# Substitutions in a minibinder against a PRC-barrel domain protein

The target is a PRC-barrel domain containing protein from Pseudomonadota.

Target sequence: MSQEIDHREIWDTAIASDLVGKILLVGASYFSADGTFIEQEQFYGRVLSASTDEGIVLELEGSRLGEEFTLPPDTRSIYRAAAGEYKLRSTGEVVVDPDFTATYNVQKHAG

Starting binder sequence: MIKIKIEKLKERPKKTTYRIKAYDEETGKYYDYFLIVTKKGNFKIYLLYDPDKPGGLYAYELETEDKKEIEVIKSEIEEVEKNQ

Modelled complex:
């Protein structure tokens, strides 16, 4: 029953415009070239900008403070977050009331 | 054979972004990627559309600058830059 995600637009302009200035919590799952799960990384930050030609640019916070990170221009996995405390398994940090969450699967290239 | 077309999207002092469209002539399938190249020359490729992985959001992270795929992409970038 995940067909609604399959029908979401790759770039939803309403979500993209609402993202700017907000806290986005990101989960990235890494897989080897053969599809074997390697690890999951979690991080968060404030969205500096969101556009189809630059992607979604974050200024990371917490353990990665000062780092800039760029996500692809793809809003399909971005959802408005429920209020609450989110514990990041990869760092042990607690993020309180992020505005949005996003998930990505990353497949490492062989060789 | 796979044909690749790269379009420069935005150039910033620390990075440049590109859209990559690939077409596999043998299968007739199209692929759509978003490429980030840092000032230091590191590449990160995200998959926006892959007909072989429906329903998922996938990114490819190229591990080194010396892979053959990276050299092909660098060559295409040089062509795009020359025509700009």
């Amino acid at each position: 029953m995940s067909q609604e995600i399959d029908h979401r637009e790759i770039w939803d302009t309403a979500i993209a415009s609402d993202l700017v200035g907000k806290i986005l919590l990101v989960g990235a799952s890494y897989f080897s070239a053969d599809g074997t799960f390697i690890e999951q990384e979690q991080f968060y930050g404030r969205v500096l900008s969101a556009s189809t030609d630059e992607g979604i640019v974050l200024e990371l916070e917490g353990s990665r403070l000062g780092e800039e990170f760029t996500l692809p221009p793809d809003t399909r996995s971005i959802y408005r977050a429920a209020a609450g405390e989110y514990k990041l398994r990869s760092t042990g940090e607690v993020v309180v009331d992020p505005d949005f969450t996003a998930t990505y699967n990353v497949q490492k290239h062989a060789g | 054979m796979i044909k690749i077309k790269i379009e420069k999207l935005k150039e910033r002092p620390k990075k440049t972004t590109y859209r990559i469209k690939a077409y596999d002539e043998e299968t007739g399938k199209y692929y759509d990627y978003f490429l980030i190249v840092t000032k230091k020359g590191n590449f990160k490729i995200y998959l926006l559309y892959d007909p072989d992985k429906p329903g998922g959001l996938y990114a490819y992270e190229l591990e080194t600058e010396d892979k053959k795929e990276i050299e092909v992409i660098k060559s295409e970038i040089e062509e795009v830059e020359k025509n700009q």

All structures and outcomes described here are computed predictions, not experimental measurements.

## R12K and L48M

Predicted binding after R12K and L48M is on par with that of the starting design, which remains the current lead. On binder strand 1, lysine preserves arginine's salt bridge with target E54. On strand 4, methionine keeps leucine's packing against target P73 and backbone hydrogen bond to R76, and also reaches D74. Both substitutions largely conserve the existing chemistry.

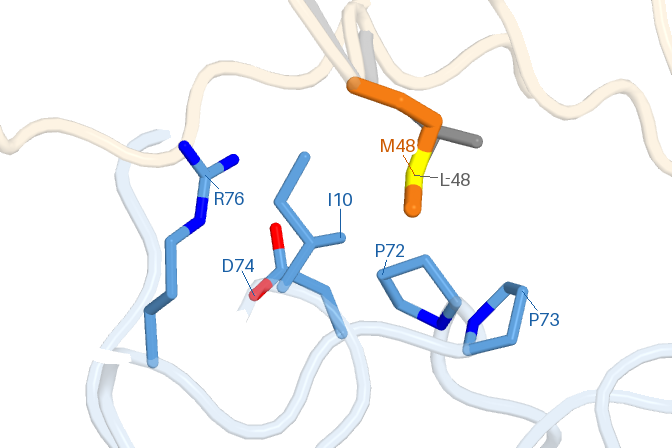
Binder L48M beside target I10, P72, P73, D74 and R76, with the old side chain gray, the new one orange and target residues blue. Throughout, dashed lines are the polar contacts of just the one model drawn; the text goes by what most predictions agree on, which may be fewer bonds.

## Y49H and E79Y

Y49H with E79Y is predicted to enhance binding, and both are carried forward. Neither position 49 on strand 4 nor position 79 in the helix holds a steady target contact before or after. Elsewhere, binder L57 gains packing against target D74 and Y104, but direct contacts at the substituted sites do not explain the gain.

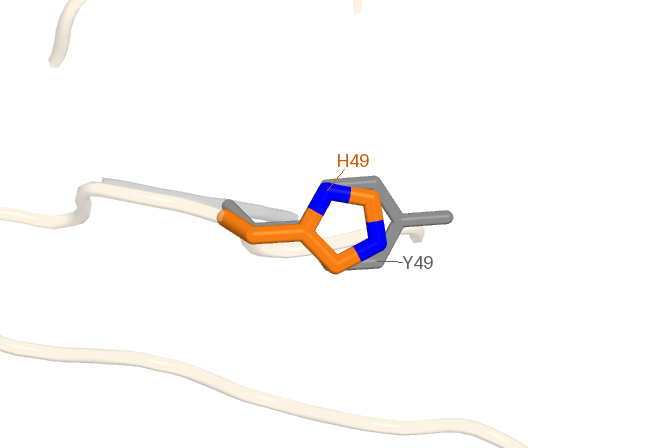
Binder Y49H, with no target residue close enough to be drawn.

## P51F and A59L

The computed effect of P51F with A59L is a decrease in binding, so the variant is set aside. Loop position 51 has no stable target contact as either residue. On strand 5, L59 retains alanine's backbone pairing with target N105 and Q107 and extends its packing from V106 to P72 and Y104. These added contacts leave the loss unexplained.

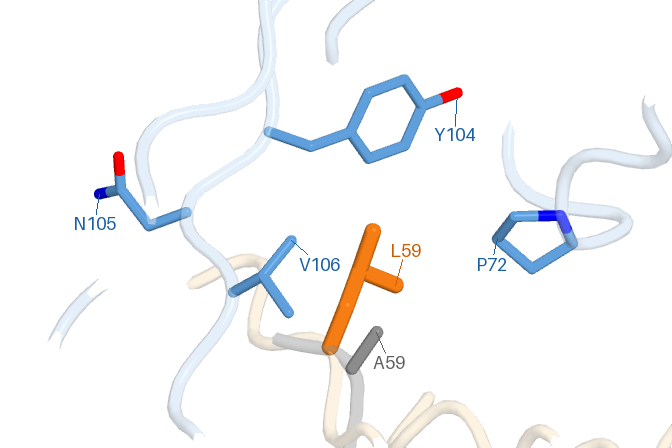
Binder A59L beside target P72, Y104, N105 and V106.

## F43K and A59L

With F43K and A59L, the binder is expected to bind far better, and this variant becomes the current lead. The pose shifts: the backbone at position 59 now pairs with target Q107 and H109 instead of N105 and Q107, and the leucine lies against target Y30, V106 and K108. Binder K15 gains a salt bridge with target E54, while binder Y46 leaves target T70 and P72.

Position 43 on strand 4 makes no steady contact before or after. The new strand register plausibly gives leucine a better nonpolar setting, but neither substitution can be credited alone, particularly as A59L was also part of the preceding variant.

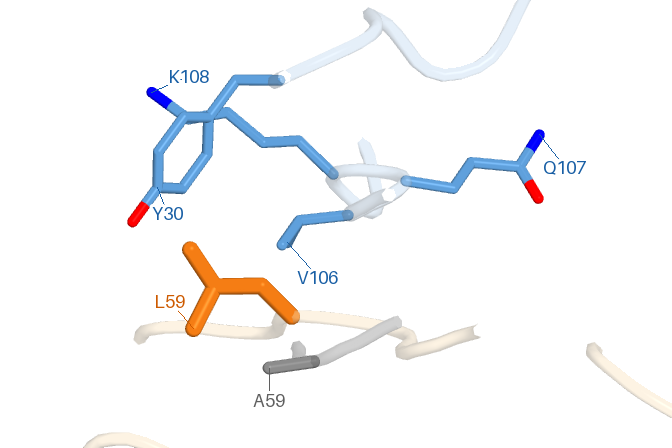
Binder A59L beside target Y30, V106, Q107 and K108, with the old binder laid onto the new pose.

## F34Y and G56A

F34Y and G56A leave modelled binding essentially unchanged and are not kept. On strand 3, tyrosine retains phenylalanine's packing against target P72 and P73, and trades packing at D53 and E54 for hydrogen bonds to the target backbone at D53 and G55. Binder position 56 only grazes target N105 in either form.

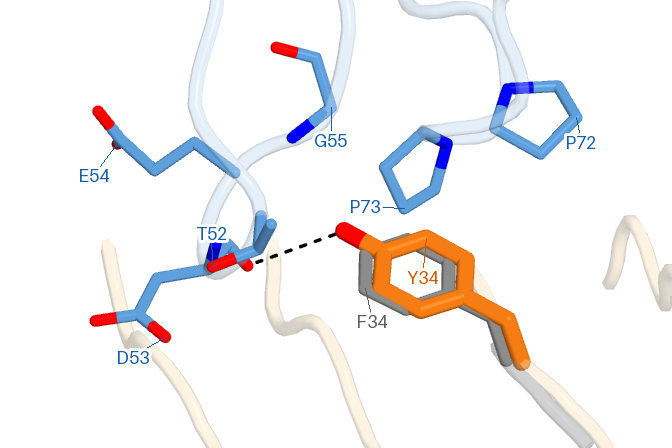
Binder F34Y beside target T52 to G55, P72 and P73.

## P51F

Predicted binding after P51F alone is better than that of the current lead, and the substitution is carried forward. In the shifted pose, this loop position already makes a backbone hydrogen bond to target R76. Phenylalanine keeps it and adds packing against target I10 and P73. The gain probably comes from covering this nonpolar patch, which F51 did not engage in the earlier pose.

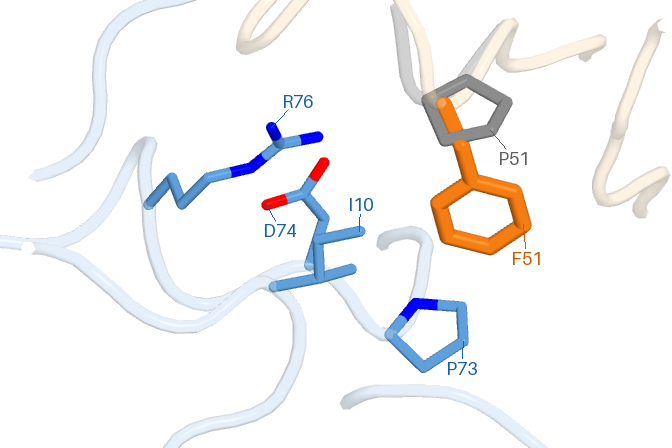
Binder P51F beside target I10, P73, D74 and R76.

## R12K

R12K is predicted to do little to binding, and the current lead stands. Lysine again maintains the salt bridge with target E54, suggesting that either positive side chain serves here.

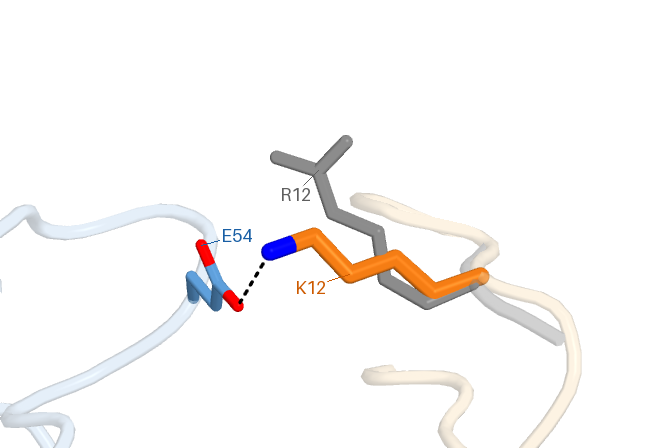
Binder R12K beside target E54.

## L9K and Y60S

The computed change in binding for L9K with Y60S is negligible, and neither is retained. Position 9 loses its packing against target D53, which binder K8 and K10 take up. On strand 5, serine replaces tyrosine's contacts with target H109 and G111 with a hydrogen bond to H109. The new contacts may offset those lost.

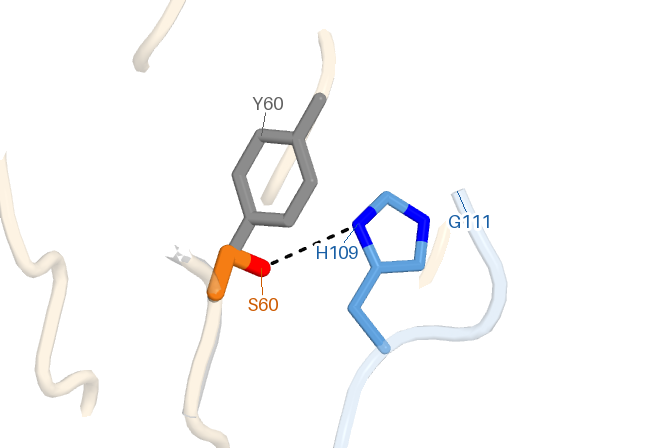
Binder Y60S beside target H109 and G111.

## F51V and L57I

With F51V and L57I, the binder is expected to bind worse, so both are dropped. Valine still touches target I10 but no longer reaches P73. On strand 5, isoleucine reproduces leucine's packing against target P72, Y104 and V106 and its backbone pairing. Loss of the ring at position 51 is the likelier cause, although the variant does not isolate it.

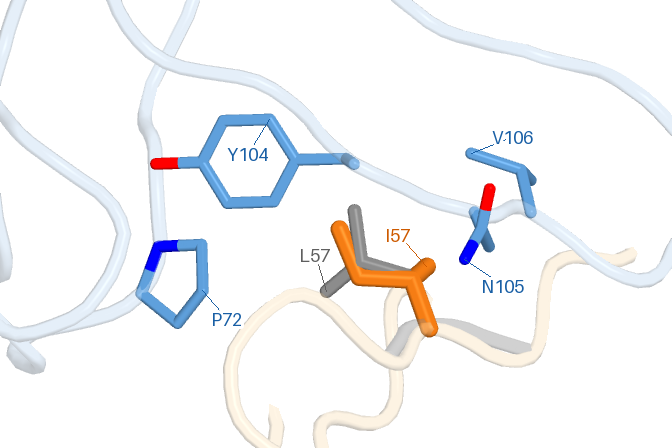
Binder L57I beside target P72, Y104, N105 and V106.

## F34H and G55N

F34H and G55N leave predicted binding about the same and are not adopted. Histidine retains only target P73 among phenylalanine's packing partners, but hydrogen bonds to the backbone of target D53. Binder N55 preserves glycine's backbone pairing with target N105 and adds contact with Y104. A smaller, polar ring appears tolerable at position 34.

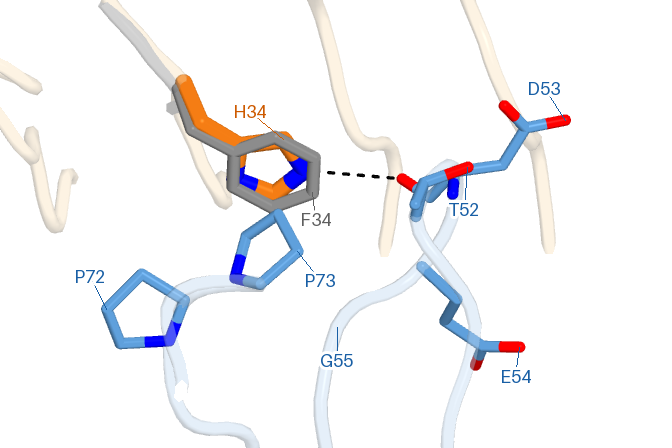
Binder F34H beside target T52 to G55, P72 and P73.

## K10Y and Y79K

Modelled binding after K10Y and Y79K is on par with that of the current lead, which stays in place. Tyrosine at position 10 adds a hydrogen bond to the existing packing against target E54, while binder R12 loses its salt bridge there. In the helix, K79 gives up tyrosine's contact with target H109, and binder E76 loses its hydrogen bond to the same residue. These contacts may be dispensable or compensated.

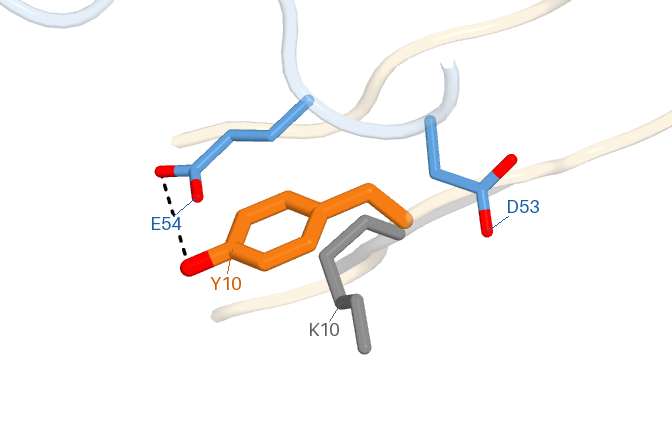
Binder K10Y beside target D53 and E54.

## F34K

F34K is predicted to reduce binding sharply and is rejected. Phenylalanine rests against target D53, E54, P72 and P73, whereas the lysine variant cannot be placed reliably on the target, so its contacts are unknown. A flexible, charged chain apparently cannot replace the ring, despite the acidic residues nearby.

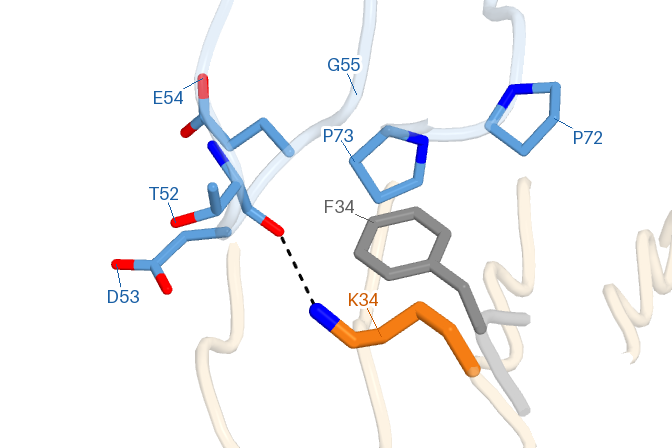
Binder F34K with target T52 to G55, P72 and P73.

## I36H

The computed effect of I36H is a decrease in binding, so isoleucine stays. From strand 3, I36 contacts target T70, L71 and P72, while histidine reaches only T70. Binder K15 also loses its hydrogen bond to target T70. A branched aliphatic side chain probably fits this surface better than a flat, polar one.

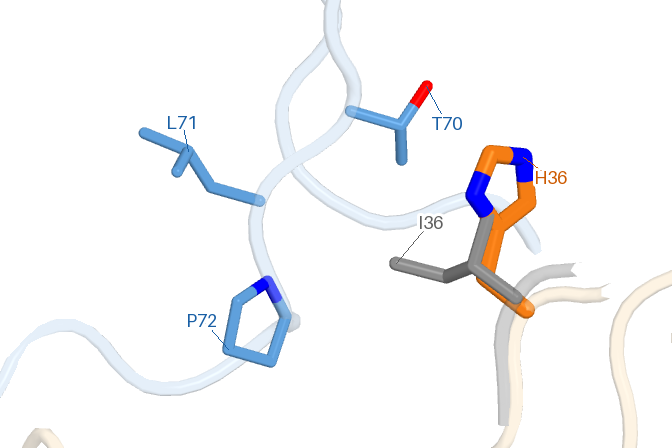
Binder I36H beside target T70, L71 and P72.

## K15S and F34N

With K15S and F34N, the binder is expected to bind worse, and the variant is discarded. On strand 2, serine loses lysine's salt bridges with target E54 and E68 and its hydrogen bond to T70, although binder R12 picks up a bridge to target E68. N34 stays against target P72 and P73 but leaves D53 and E54. Either substitution could account for the decline.

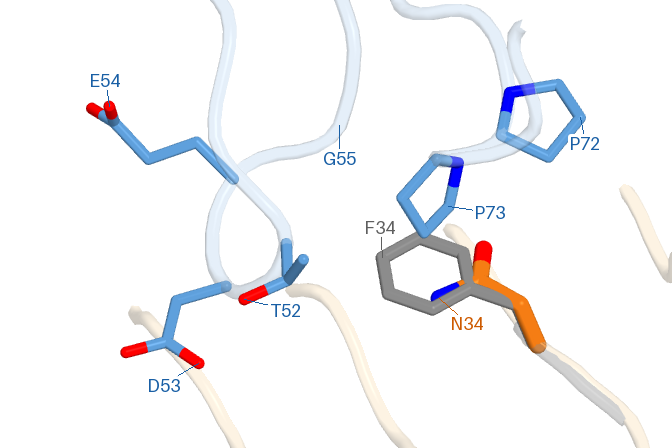
Binder F34N beside target T52 to G55, P72 and P73.

## I36E and Y79F

I36E and Y79F together weaken predicted binding and are not kept. Glutamate touches and hydrogen bonds to target T70 but, like histidine, loses L71 and P72. F79 preserves tyrosine's packing against target H109, so lost nonpolar contact at position 36 is the more plausible cause.

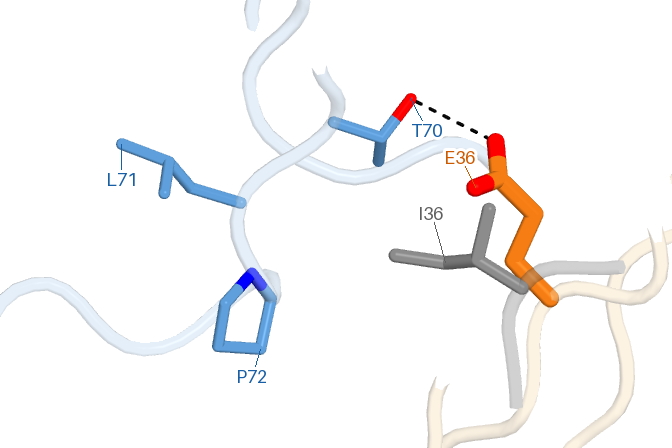
Binder I36E beside target T70, L71 and P72.

## K10Q and F34R

Predicted binding after K10Q and F34R is worse than that of the current lead, which is retained. Q10 rests against target E54 much as lysine does. R34 hydrogen bonds to the backbone of target T52 but keeps only P73 as a packing partner. Histidine's packing was similarly reduced without penalty, which suggests that ring shape or lack of charge matters here.

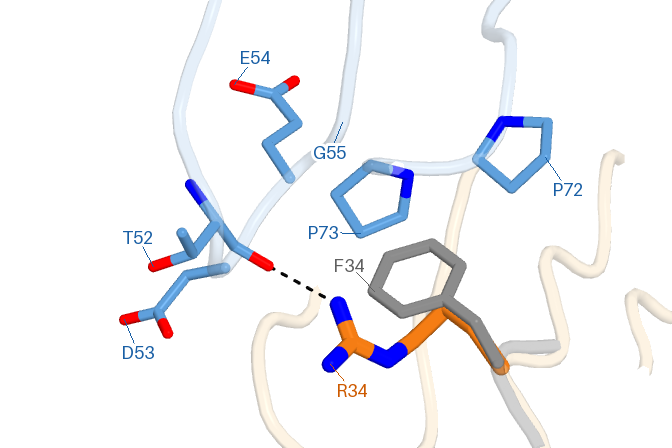
Binder F34R beside target T52 to G55, P72 and P73.

## F34Q and H49M

F34Q with H49M is predicted to reduce binding greatly, and both are rejected. In the current lead, binder H49 lies against target P72 and D74 and hydrogen bonds to D74, so this variant removes both the F34 and H49 rings from around target P72. No dependable bound arrangement emerges, and the loss cannot be apportioned between the substitutions.

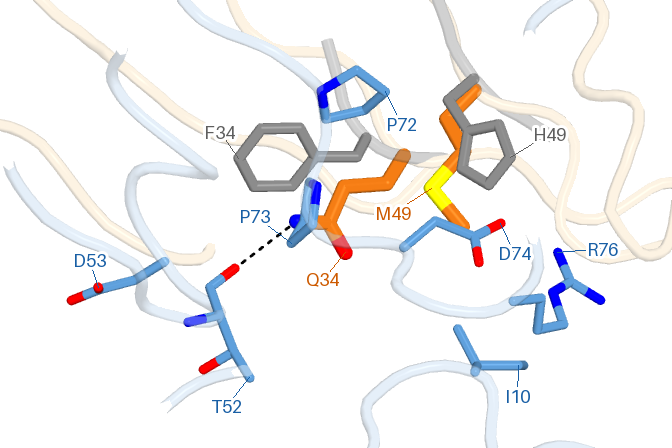
Binder F34Q and H49M with target I10, T52, D53, P72 to D74 and R76.

## H49F and Y79E

The computed effect of H49F with Y79E is weaker binding, and neither is carried forward. Phenylalanine preserves packing against target P72 and D74 but cannot supply histidine's hydrogen bond. E79 only brushes target H109, and binder E76 loses its hydrogen bond there. Similar helix losses were tolerated in the Y79K variant, which points toward position 49, though the added negative charge may also contribute.

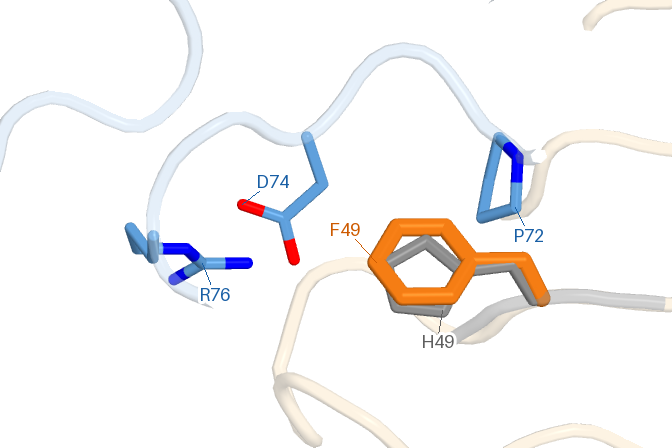
Binder H49F beside target P72, D74 and R76.

## K10H and G56L

With K10H and G56L, the binder is expected to bind about as well as before, and the current lead is unchanged. Histidine maintains lysine's contact with target E54. Leucine settles against target N105, which glycine scarcely reaches, without evident benefit.

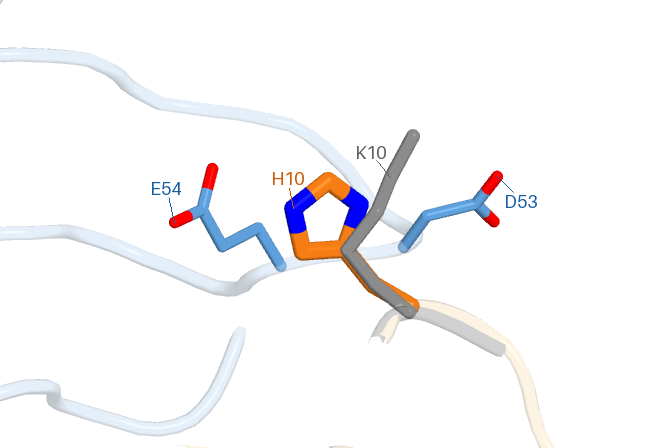
Binder K10H beside target D53 and E54.

## The final design

The best design overall carries F43K, Y49H, P51F, A59L and E79Y. It is predicted to bind far better than the starting design, and its interface is modelled with confidence.

Final binder sequence: MIKIKIEKLKERPKKTTYRIKAYDEETGKYYDYFLIVTKKGNKKIYLLHDFDKPGGLYLYELETEDKKEIEVIKSEIEYVEKNQ

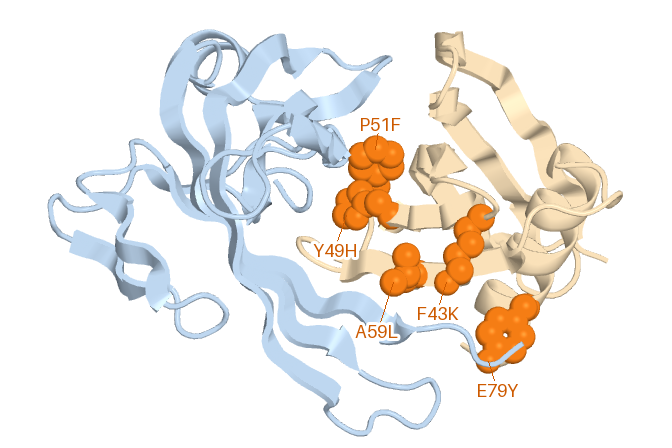
The final complex, with the target pale blue, the binder pale orange and side chains that differ from the start as orange spheres.

## What the predictions favor for this target

The predictions favor a binder that surrounds the target's T70 to D74 segment, especially P72 and P73. Binder position 34 calls for an aromatic ring, with phenylalanine, tyrosine and histidine all accommodated. Position 36 suits the branched, nonpolar isoleucine. Position 49 appears to benefit from a ring that can hydrogen bond to target D74, and position 51, in the final pose, from a large hydrophobic side chain spanning target I10 and P73.

The favored pose also pairs the backbone of binder G55, L57 and L59 with target N105, Q107 and H109, placing both leucines against target V106. Positive side chains at binder positions 12 and 15 complement target E54, with K15 also reaching target E68. Binder positions 9, 10, 55, 56 and 60 accept the substitutions tried, at least in the combinations examined.

The changes to avoid are nonaromatic polar or charged residues at position 34, polar residues at position 36 and, less certainly, a shortened side chain at position 15 or 51 or loss of hydrogen bonding at position 49. An added contact alone does not ensure stronger predicted binding, and a substitution's value can depend on the pose in which it is made.